# Tuning an antibody against a bacterial GIY-YIG protein

The target is a bacterial protein containing a GIY-YIG domain, a fold commonly found in nucleases.

Target sequence: MLMAFYVYIMANRRNGTLYIGSTDDLARRVFEHQSQVRGFTAKYGCTMLVWFERHETRESALIRERRLKEWLRSWKLMLIEESNPDWRDLGSDFLG

The binder is an antibody Fv, with its heavy and light chains each numbered sequentially.

Starting design: VH: EVQLVESGGGLVQPGGSLRLSCAASGFTDGDYIEVWVRQAPGKGLEWVAFIFGGGTTIYYADTMKGRFTISRDNSKNTLYLQMNSLRAEDTAVYYCTRNDLLDEPKTVWGQGTLVTVSS VL: DIQMTQSPSSLSASVGDRVTITCSASSSVDAQYWYQQKPGKSPKPWIYRDGTLSSGVPSRFSGSGSGTDFTLTISSLQPEDFATYYCQHIEKYIITFGQGTKVEIK

Backbone model:
């Protein structure tokens, strides 16, 4: 259990612009998104962590990330709302 | 090989009830969307009900609300459609479909099961 | 609700003809797809949202369009293309099918 990989979704607001990524250090990556001055999340203000999923291997996380990026937007929204119906910033729970 | 098999269709009188089953096999674990779609003889396709997250998210077409219930038994990997207060206009072939969200757009369709509502 | 208008309802054409089927939505859609259905069979995915052909679909088929207006084209109609074609659009959990276009070979 020392190595964990995450697939995650950042958003700018409820039903807003979404960013999908994967990482081996979720807290650091979320902080980077919140601190960036350039790039997609800076341009659209995607600073809320609204969904994430733990994976045992890098390959599993990469496959999942790739597939999620191909999903219809409406299915990504359903995925978020299943576990996070209020669109809470999940990052504030472990960053704060 | 992935497969969906519908069953439970048949002849029923108006006002009657029927439960359709859709057994899934060969699918890997993961997220999926399952949908019932029907087709009246000589007519087009009409979605009936939508289920996601193994049953946590469920929606119905407006014309089906209150009479039809979608559900699933996760231990049997089987989808159900409970149809109550059946009417002649519910006569159709009923298909189950599944999208195993790992490989869009690979939607799998069953062979369909015929429901005939007639006096 | 989004209204879908598929045109024509049916057509007859000769082998080798170019065939075009259109599908118009009353407002922009999240995704749009095409299905082929032969008599007595389940519908098959045929063309999906970016114009990509499903596995096994011949290259004479193409899909194009965006927003509200979409087309399916068969560049040179073959006898095995006799079928009904449905457009489908998806907006969140709302799934709408066009009424279908029956293609008959003269």
């Amino acid at each position: 259990m020392l190595m964990a990989f995450y697939v995650y979704i950042m958003a700018n607001r409820r039903n807003g612009t979404l960013y999908i990524g994967s990482t081996d250090d979720l807290a650091r990556r979320v902080f980077e998104h919140q601190s960036q001055v350039r790039g997609f999340t800076a341009k659209y203000g995607c600073t809320m962590l609204v969904w994430f999923e733990r994976h045992e291997t890098r390959e599993s996380a990469l496959i999942r990330e790739r597939r999620l990026k191909e999903w219809l937007r409406s299915w990504k929204l359903m995925l978020i709302e299943e576990s996070n119906p209020d669109w809470r910033d999940l990052g504030s729970d472990f960053l704060g | 090989e992935v497969q969906l098999v519908e069953s439970g269709g048949g002849l029923v009188q108006p006002g009657g009830s029927l439960r359709l089953s859709c057994a899934a096999s060969g699918f890997t674990d993961g997220d999926y969307i399952e949908v019932w779609v029907r087709q009246a003889p000589g007519k087009g396709l009409e979605w009936v009900a939508f289920i996601f997250g193994g049953g946590t998210t469920i929606y119905y077409a407006d014309t089906m609300k209150g009479r039809f219930t979608i559900s699933r038994d996760n231990s049997k990997n089987t989808l159900y459609l409970q149809m109550n207060s059946l009417r002649a206009e519910d006569t159709a072939v009923y298909y189950c479909t599944r999208n195993d969200l790992l490989d869009e757009p690979k939607t799998v369709w069953g062979q369909g099961t015929l429901v005939t509502v007639s006096s | 609700d989004i209204q879908m208008t598929q045109s024509p309802s049916s057509l007859s054409a000769s082998v080798g003809d170019r065939v075009t089927i259109t599908c118009s939505a009353s407002s922009s859609v999240d995704a749009q797809y095409w299905y082929q259905q032969k008599p007595g069979k389940s519908p098959k995915p045929w063309i999906y949202r970016d114009g990509t052909l499903s596995s096994g679909v011949p290259s004479r088929f193409s899909g194009s369009g965006s927003g509200t207006d979409f087309t399916l084209t068969i560049s040179s109609l073959q006898p095995e293309d006799f079928a009904t074609y449905y457009c489908q659009h998806i907006e969140k959990y709302i799934i709408t099918f066009g009424q279908g276009t029956k293609v008959e070979i003269k």

The site on the target runs from R64 to E82. Its helical parts carry charged residues such as R64, R67 and E82 alongside the hydrophobic W75, M78 and L79, while a loop holds W71 and L72.

Every structure and binding effect here is computed, not measured. Each mutant is compared with the incumbent, the best design so far. The starting design cannot be placed on the target with confidence.

## The heavy and light binding loops

Does heavy D103→H / light I90→P enhance affinity, reduce it or leave it alone? It reduces predicted affinity. The pair removes a negative charge from heavy CDR3 and puts a rigid proline into light CDR3. Neither design docks reliably, so contacts cannot explain the drop.

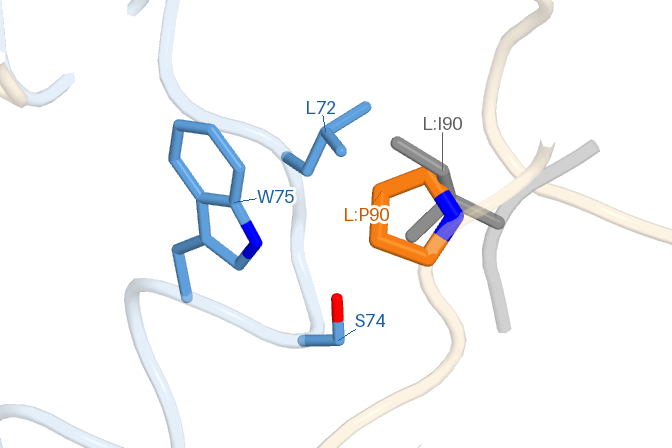
Light I90→P with target L72, S74 and W75, showing the old side chain in gray, the new in orange and the target's residues in blue. These views use one predicted model apiece and draw its polar contacts as dashes; the text goes by what most predictions agree on, which may be fewer bonds.

Is light K92→H worth making? Not for binding, where little change is expected. A long, positive side chain in CDR3 becomes a mostly neutral ring, and the antibody's placement remains uncertain.

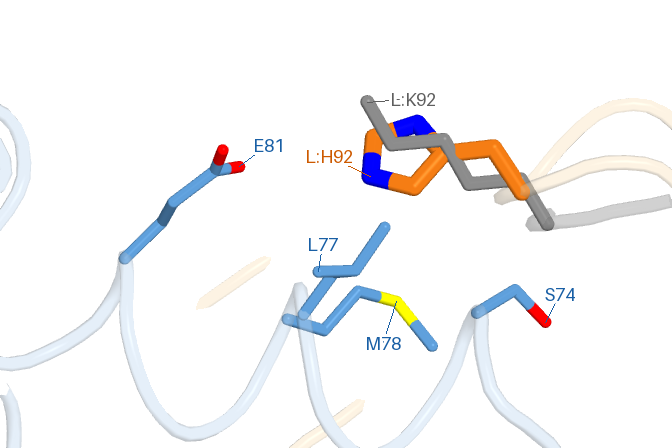
Light K92→H with target S74, L77, M78 and E81.

Is heavy G53→Y predicted to bind more strongly? No, it appears comparable. Tyrosine adds a large aromatic surface to CDR2 where there was no side chain, but no dependable binding mode emerges.

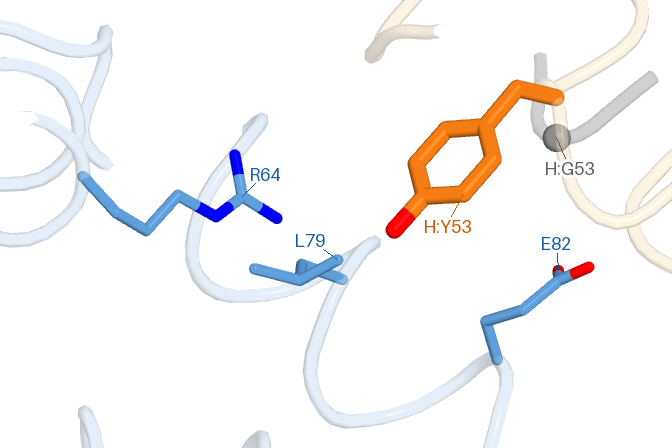
Heavy G53→Y with target R64, L79 and E82.

Would heavy T56→Q be beneficial, detrimental or neutral? Neutral, by the prediction. The longer polar side chain in CDR2 just grazes target E82, apparently too little to matter.

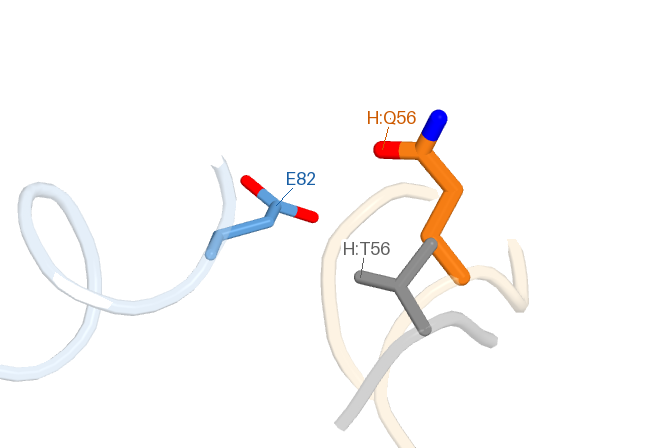
Heavy T56→Q with target E82.

Does heavy D31→V / light R49→I help or harm? It harms predicted binding. Charged residues in heavy CDR1 and light CDR2 both turn hydrophobic, giving up any chance of salt bridges. With no trustworthy pose, the cause stays open.

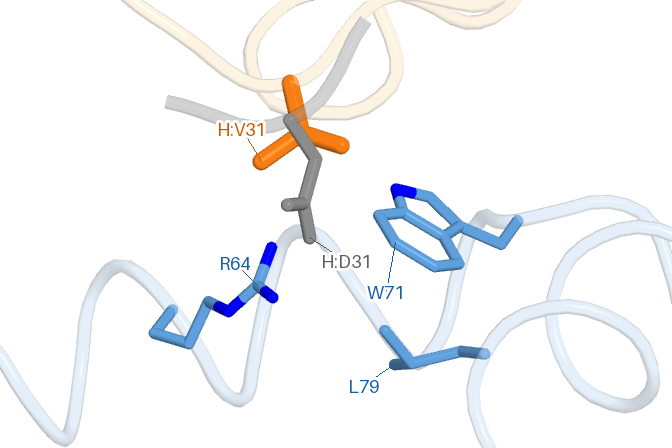
Heavy D31→V with target R64, W71 and L79.

What should we expect from heavy I33→R / F50→L? Weaker binding, likely. CDR1 trades a hydrophobic residue for a charged one and CDR2 loses an aromatic ring, but docking is too uncertain to say which matters.

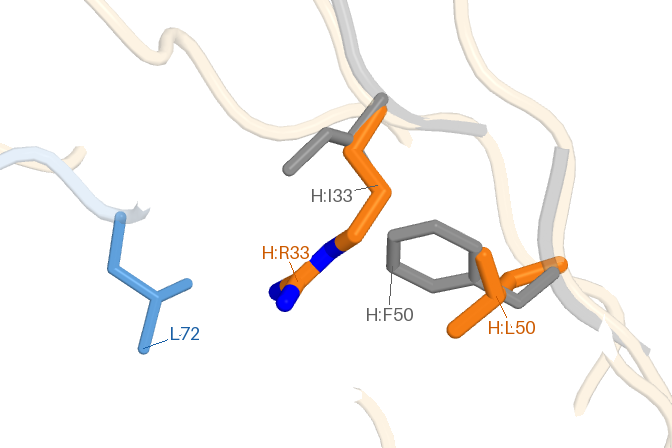
Heavy I33→R / F50→L with target L72, the old binder laid onto the new pose.

Which way does heavy F50→I / F52→L move affinity? Down, according to the model. Both CDR2 rings become smaller aliphatic side chains, and there is still no reliable interface to inspect. Both mutants lacking heavy F50 fare worse, though each carries a second replacement.

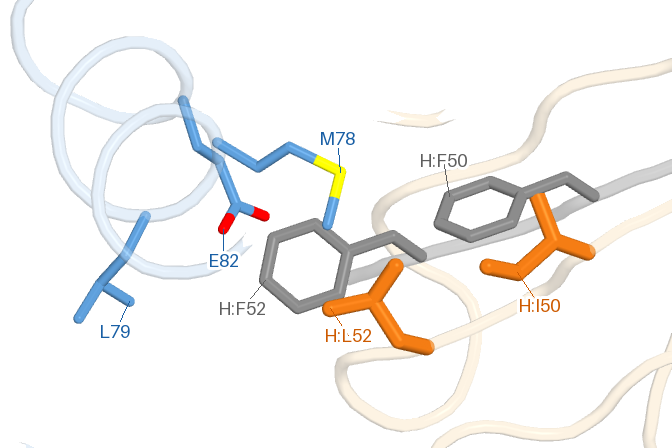
Heavy F50→I / F52→L with target M78, L79 and E82.

## Heavy CDR3 and light CDR1

Is heavy L102→D worth a try? Probably, yes: a large gain in binding is predicted. With leucine in this CDR3 position the antibody has no convincing pose. Aspartate rests against target R67 and forms a hydrogen bond with target W71. A small, negative hydrogen-bond acceptor plausibly suits this arginine-bearing patch far better than a hydrocarbon does. This mutant becomes the incumbent.

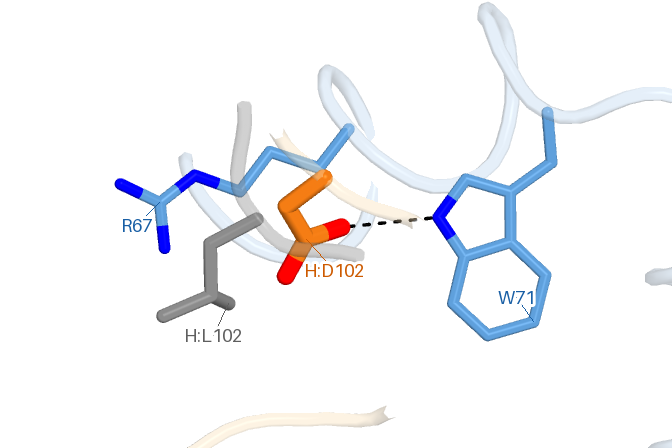
Heavy L102→D with target R67 and W71.

Does the model have heavy T57→S / light D30→E binding more strongly? Yes, it does. Light D30 already touches target L72 and hydrogen-bonds to target S74, including its backbone. Glutamate, one carbon longer, keeps these contacts, sits against S74 and adds a bond to the backbone of target R73. In heavy CDR2, T57 only brushes target M78 and E82, whereas serine settles against M78.

Light I90 and Y93 also pick up target L72 and S74, respectively, while hydrogen bonds from heavy T56 to target E82 and from the light K92 backbone to target S74 disappear. Glutamate's reach may help, but the two replacements cannot be separated. Both carry forward in the new incumbent.

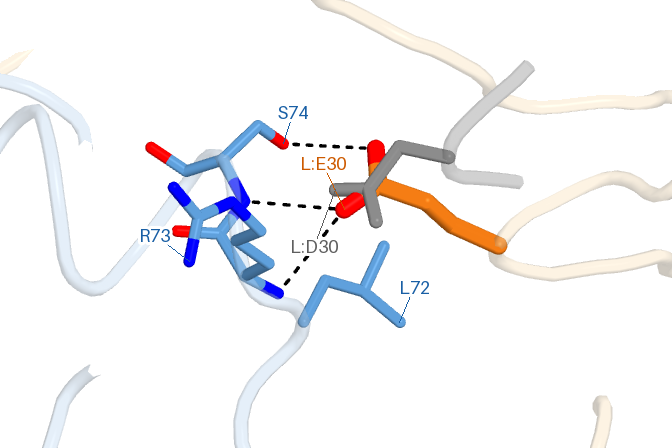
Light D30→E with target L72, R73 and S74.

## Heavy CDR1 and CDR3

Is heavy I33→W good, bad or indifferent for binding? Bad, the prediction says. Tryptophan lies against target W75 and M78, just as isoleucine does in this CDR1 position. Elsewhere, the two hydrogen bonds just lost return, but heavy S57, light I90 and light Y93 lose their recently gained packing. The bulky ring may be nudging the antibody into a poorer fit.

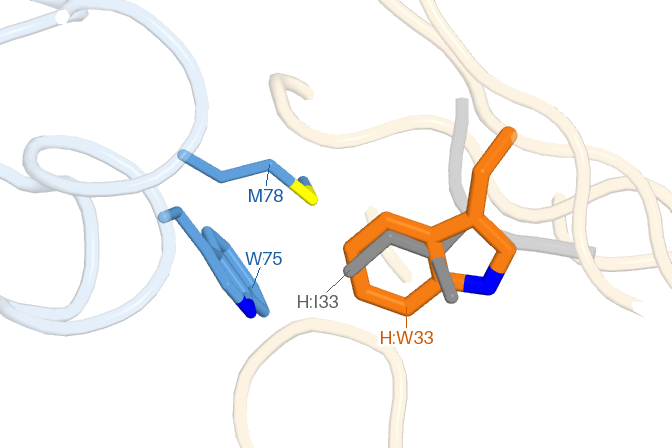
Heavy I33→W with target W75 and M78.

Does heavy I33→L help or hurt? Neither, really, in the model. Leucine makes only glancing contact with target W75 and M78, while the light K92 backbone regains its hydrogen bond to target S74. An aliphatic side chain of the same size seems acceptable even when it fits more loosely. The incumbent keeps isoleucine.

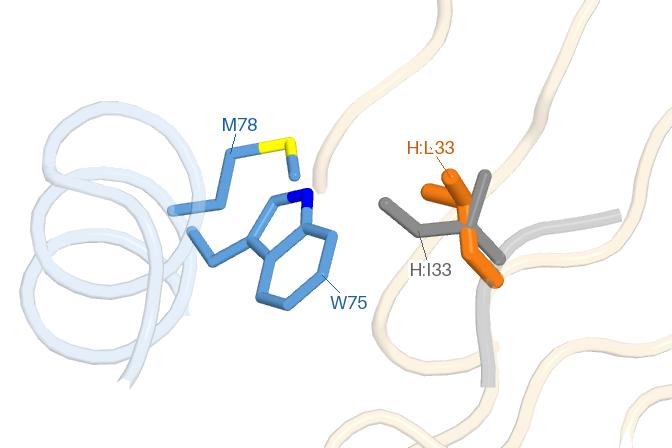
Heavy I33→L with target W75 and M78.

What would heavy D102→Y do? Expect much weaker binding. In the incumbent, the aspartate forms a salt bridge with target R64, lies against R67 and W71, and hydrogen-bonds to W71. Tyrosine merely leans on R64, and heavy E104 loses its contact with target W75. Since leucine also does far worse than aspartate, the likely requirement is a compact negative charge.

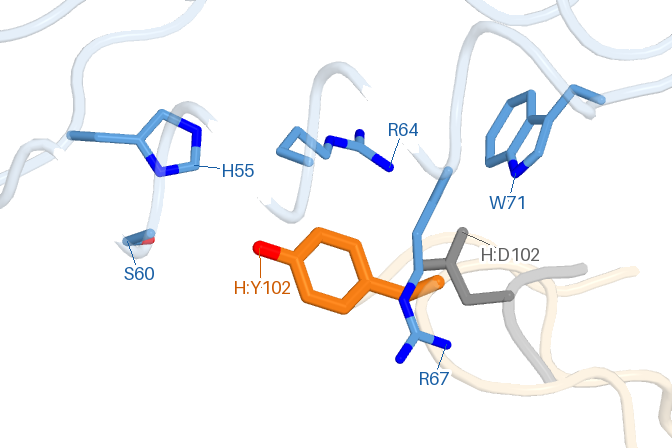
Heavy D102→Y with target R64, R67 and W71, along with H55 and S60.

Does heavy I33→L / D103→Y raise or lower affinity? Predicted affinity stays about level. Heavy D103 has no lasting contact with the target, whereas tyrosine reaches target R67, and aromatic rings often sit well against arginine. Leucine, however, keeps only a faint touch on target M78 and none on W75. As I33→L alone is neutral, the new tyrosine contact seems to add little.

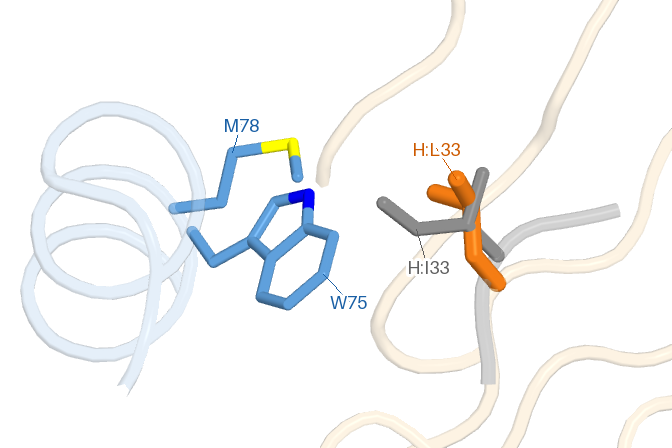
Heavy I33→L with target W75 and M78.

## Heavy CDR2 and the neighboring loops

Is there a case for heavy T56→G / E104→N? Probably not, as binding is predicted to fall. Threonine rests on target E82, which glycine scarcely reaches, and the shorter asparagine gives up glutamate's packing against target W75. Heavy Y59 gains target M78 and the light K92 backbone bonds to target S74, but these evidently do not compensate. Either replacement could be responsible.

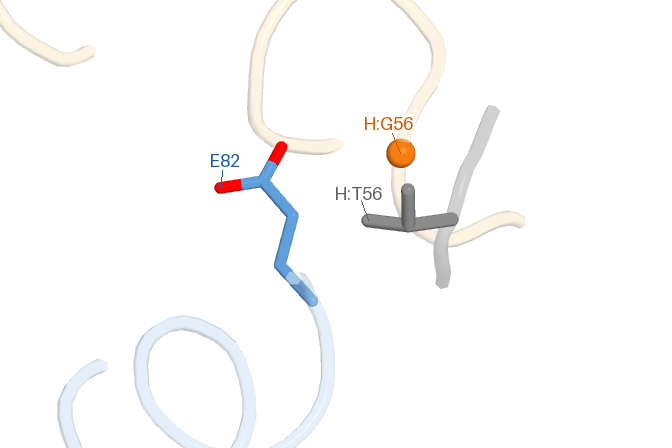
Heavy T56→G with target E82.

Is heavy F52→H predicted to bind more tightly? No, it looks much the same. Phenylalanine covers target M78 and L79. Histidine keeps M78 but swaps L79 for contact and a hydrogen bond with target E82. Heavy T56 and S57 also form hydrogen bonds to E82, while T56 stops packing there and heavy I33 leaves M78. The polar gains may simply offset the lost packing, and phenylalanine stays.

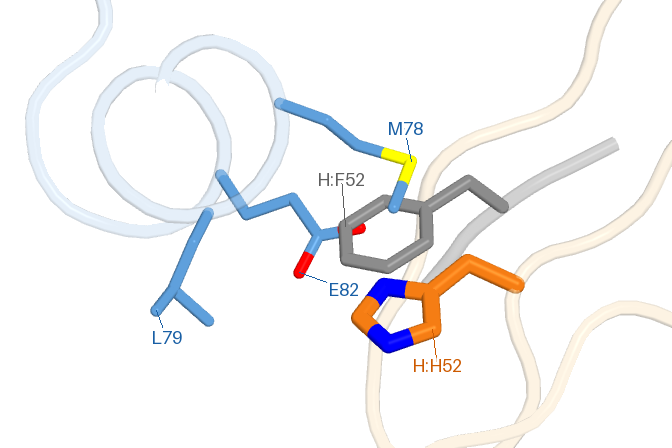
Heavy F52→H with target M78, L79 and E82.

Is heavy G55→L an asset, a liability or neither? A liability for predicted binding. Neither residue makes steady contact with the target, yet heavy I33 and S57 lose target M78 and light E30 loses target L72, against a single new hydrogen bond from heavy T56 to target E82. Glycine may permit a CDR2 backbone shape that leucine cannot easily adopt.

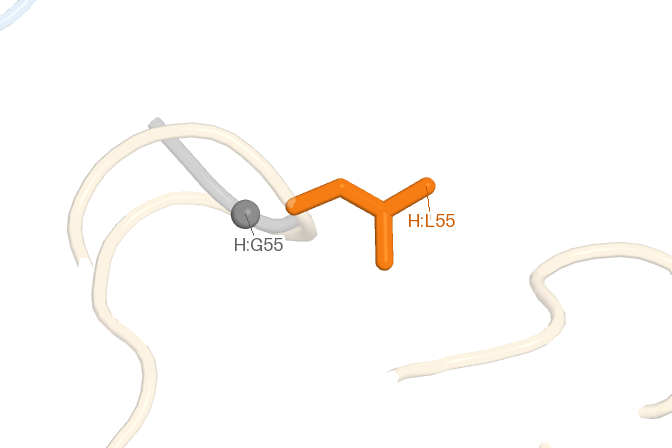
Heavy G55→L with the old binder laid onto the new pose and no target residue close enough to draw.

Does heavy D31→K / T56→G help or harm? Neither, as far as the prediction goes. Aspartate forms a salt bridge with target R64 and touches target W71. Lysine keeps W71, adds target L79 and pairs with target E82 instead, so the reversed charge finds a new partner. Glycine gives up threonine's contact with E82, and heavy Y59 takes over from heavy I33 on target M78.

Because T56→G is tolerated here, E104→N becomes the likelier cause of the earlier drop, although lysine could be masking a cost.

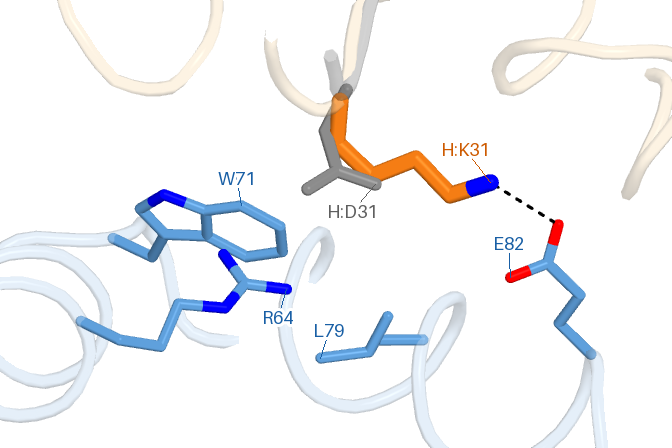
Heavy D31→K with target R64, W71, L79 and E82.

## Light CDR1

What can we expect of light Y33→F? Weaker binding, probably. Tyrosine just skims target W75. Without the hydroxyl, the ring packs against target L72, and heavy E104 loses its contact with target W75. The hydroxyl may help position nearby side chains, though the contacts do not establish this.

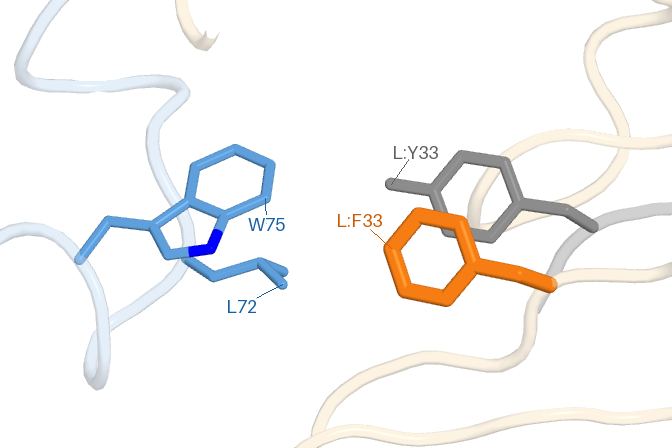
Light Y33→F with target L72 and W75.

## What the target wants

The best design carries heavy T57→S / L102→D and light D30→E. It is predicted to bind far better than the start, with moderate confidence in the modelled interface.

Final design: VH: EVQLVESGGGLVQPGGSLRLSCAASGFTDGDYIEVWVRQAPGKGLEWVAFIFGGGTSIYYADTMKGRFTISRDNSKNTLYLQMNSLRAEDTAVYYCTRNDLDDEPKTVWGQGTLVTVSS VL: DIQMTQSPSSLSASVGDRVTITCSASSSVEAQYWYQQKPGKSPKPWIYRDGTLSSGVPSRFSGSGSGTDFTLTISSLQPEDFATYYCQHIEKYIITFGQGTKVEIK

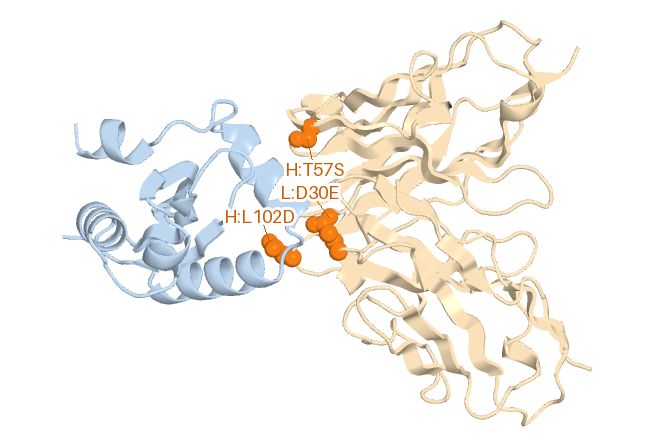
The whole final complex, with the target in pale blue, the binder in pale orange and the side chains that differ from the start as orange spheres.

Above all, the predictions favor a small acidic residue at heavy 102, facing target R64, R67 and W71. Heavy D31 supplies a second salt bridge to R64, and heavy L101 bonds to target W71 through its backbone while packing against W71 and W75.

On the light chain, they favor glutamate at 30, accepted together with heavy S57, for hydrogen bonds to target R73 and S74. Light A31, R49 and I90 surround target L72, and R49 also bonds to the backbone of target E70.

The target's W75, M78 and L79 appear to want hydrophobic cover: a medium aliphatic residue at heavy 33 and rings at heavy 50, heavy 52 and light 93. Histidine is tolerated at heavy 52, and heavy E104 adds packing on W75.

The predictions argue against leucine or tyrosine at heavy 102, tryptophan at heavy 33, leucine in place of heavy G55 and removing the hydroxyl of light Y33. Extra polar contacts with target E82 bring no predicted gain in these mutants, so they look less valuable than keeping the acidic anchor and the packing around it.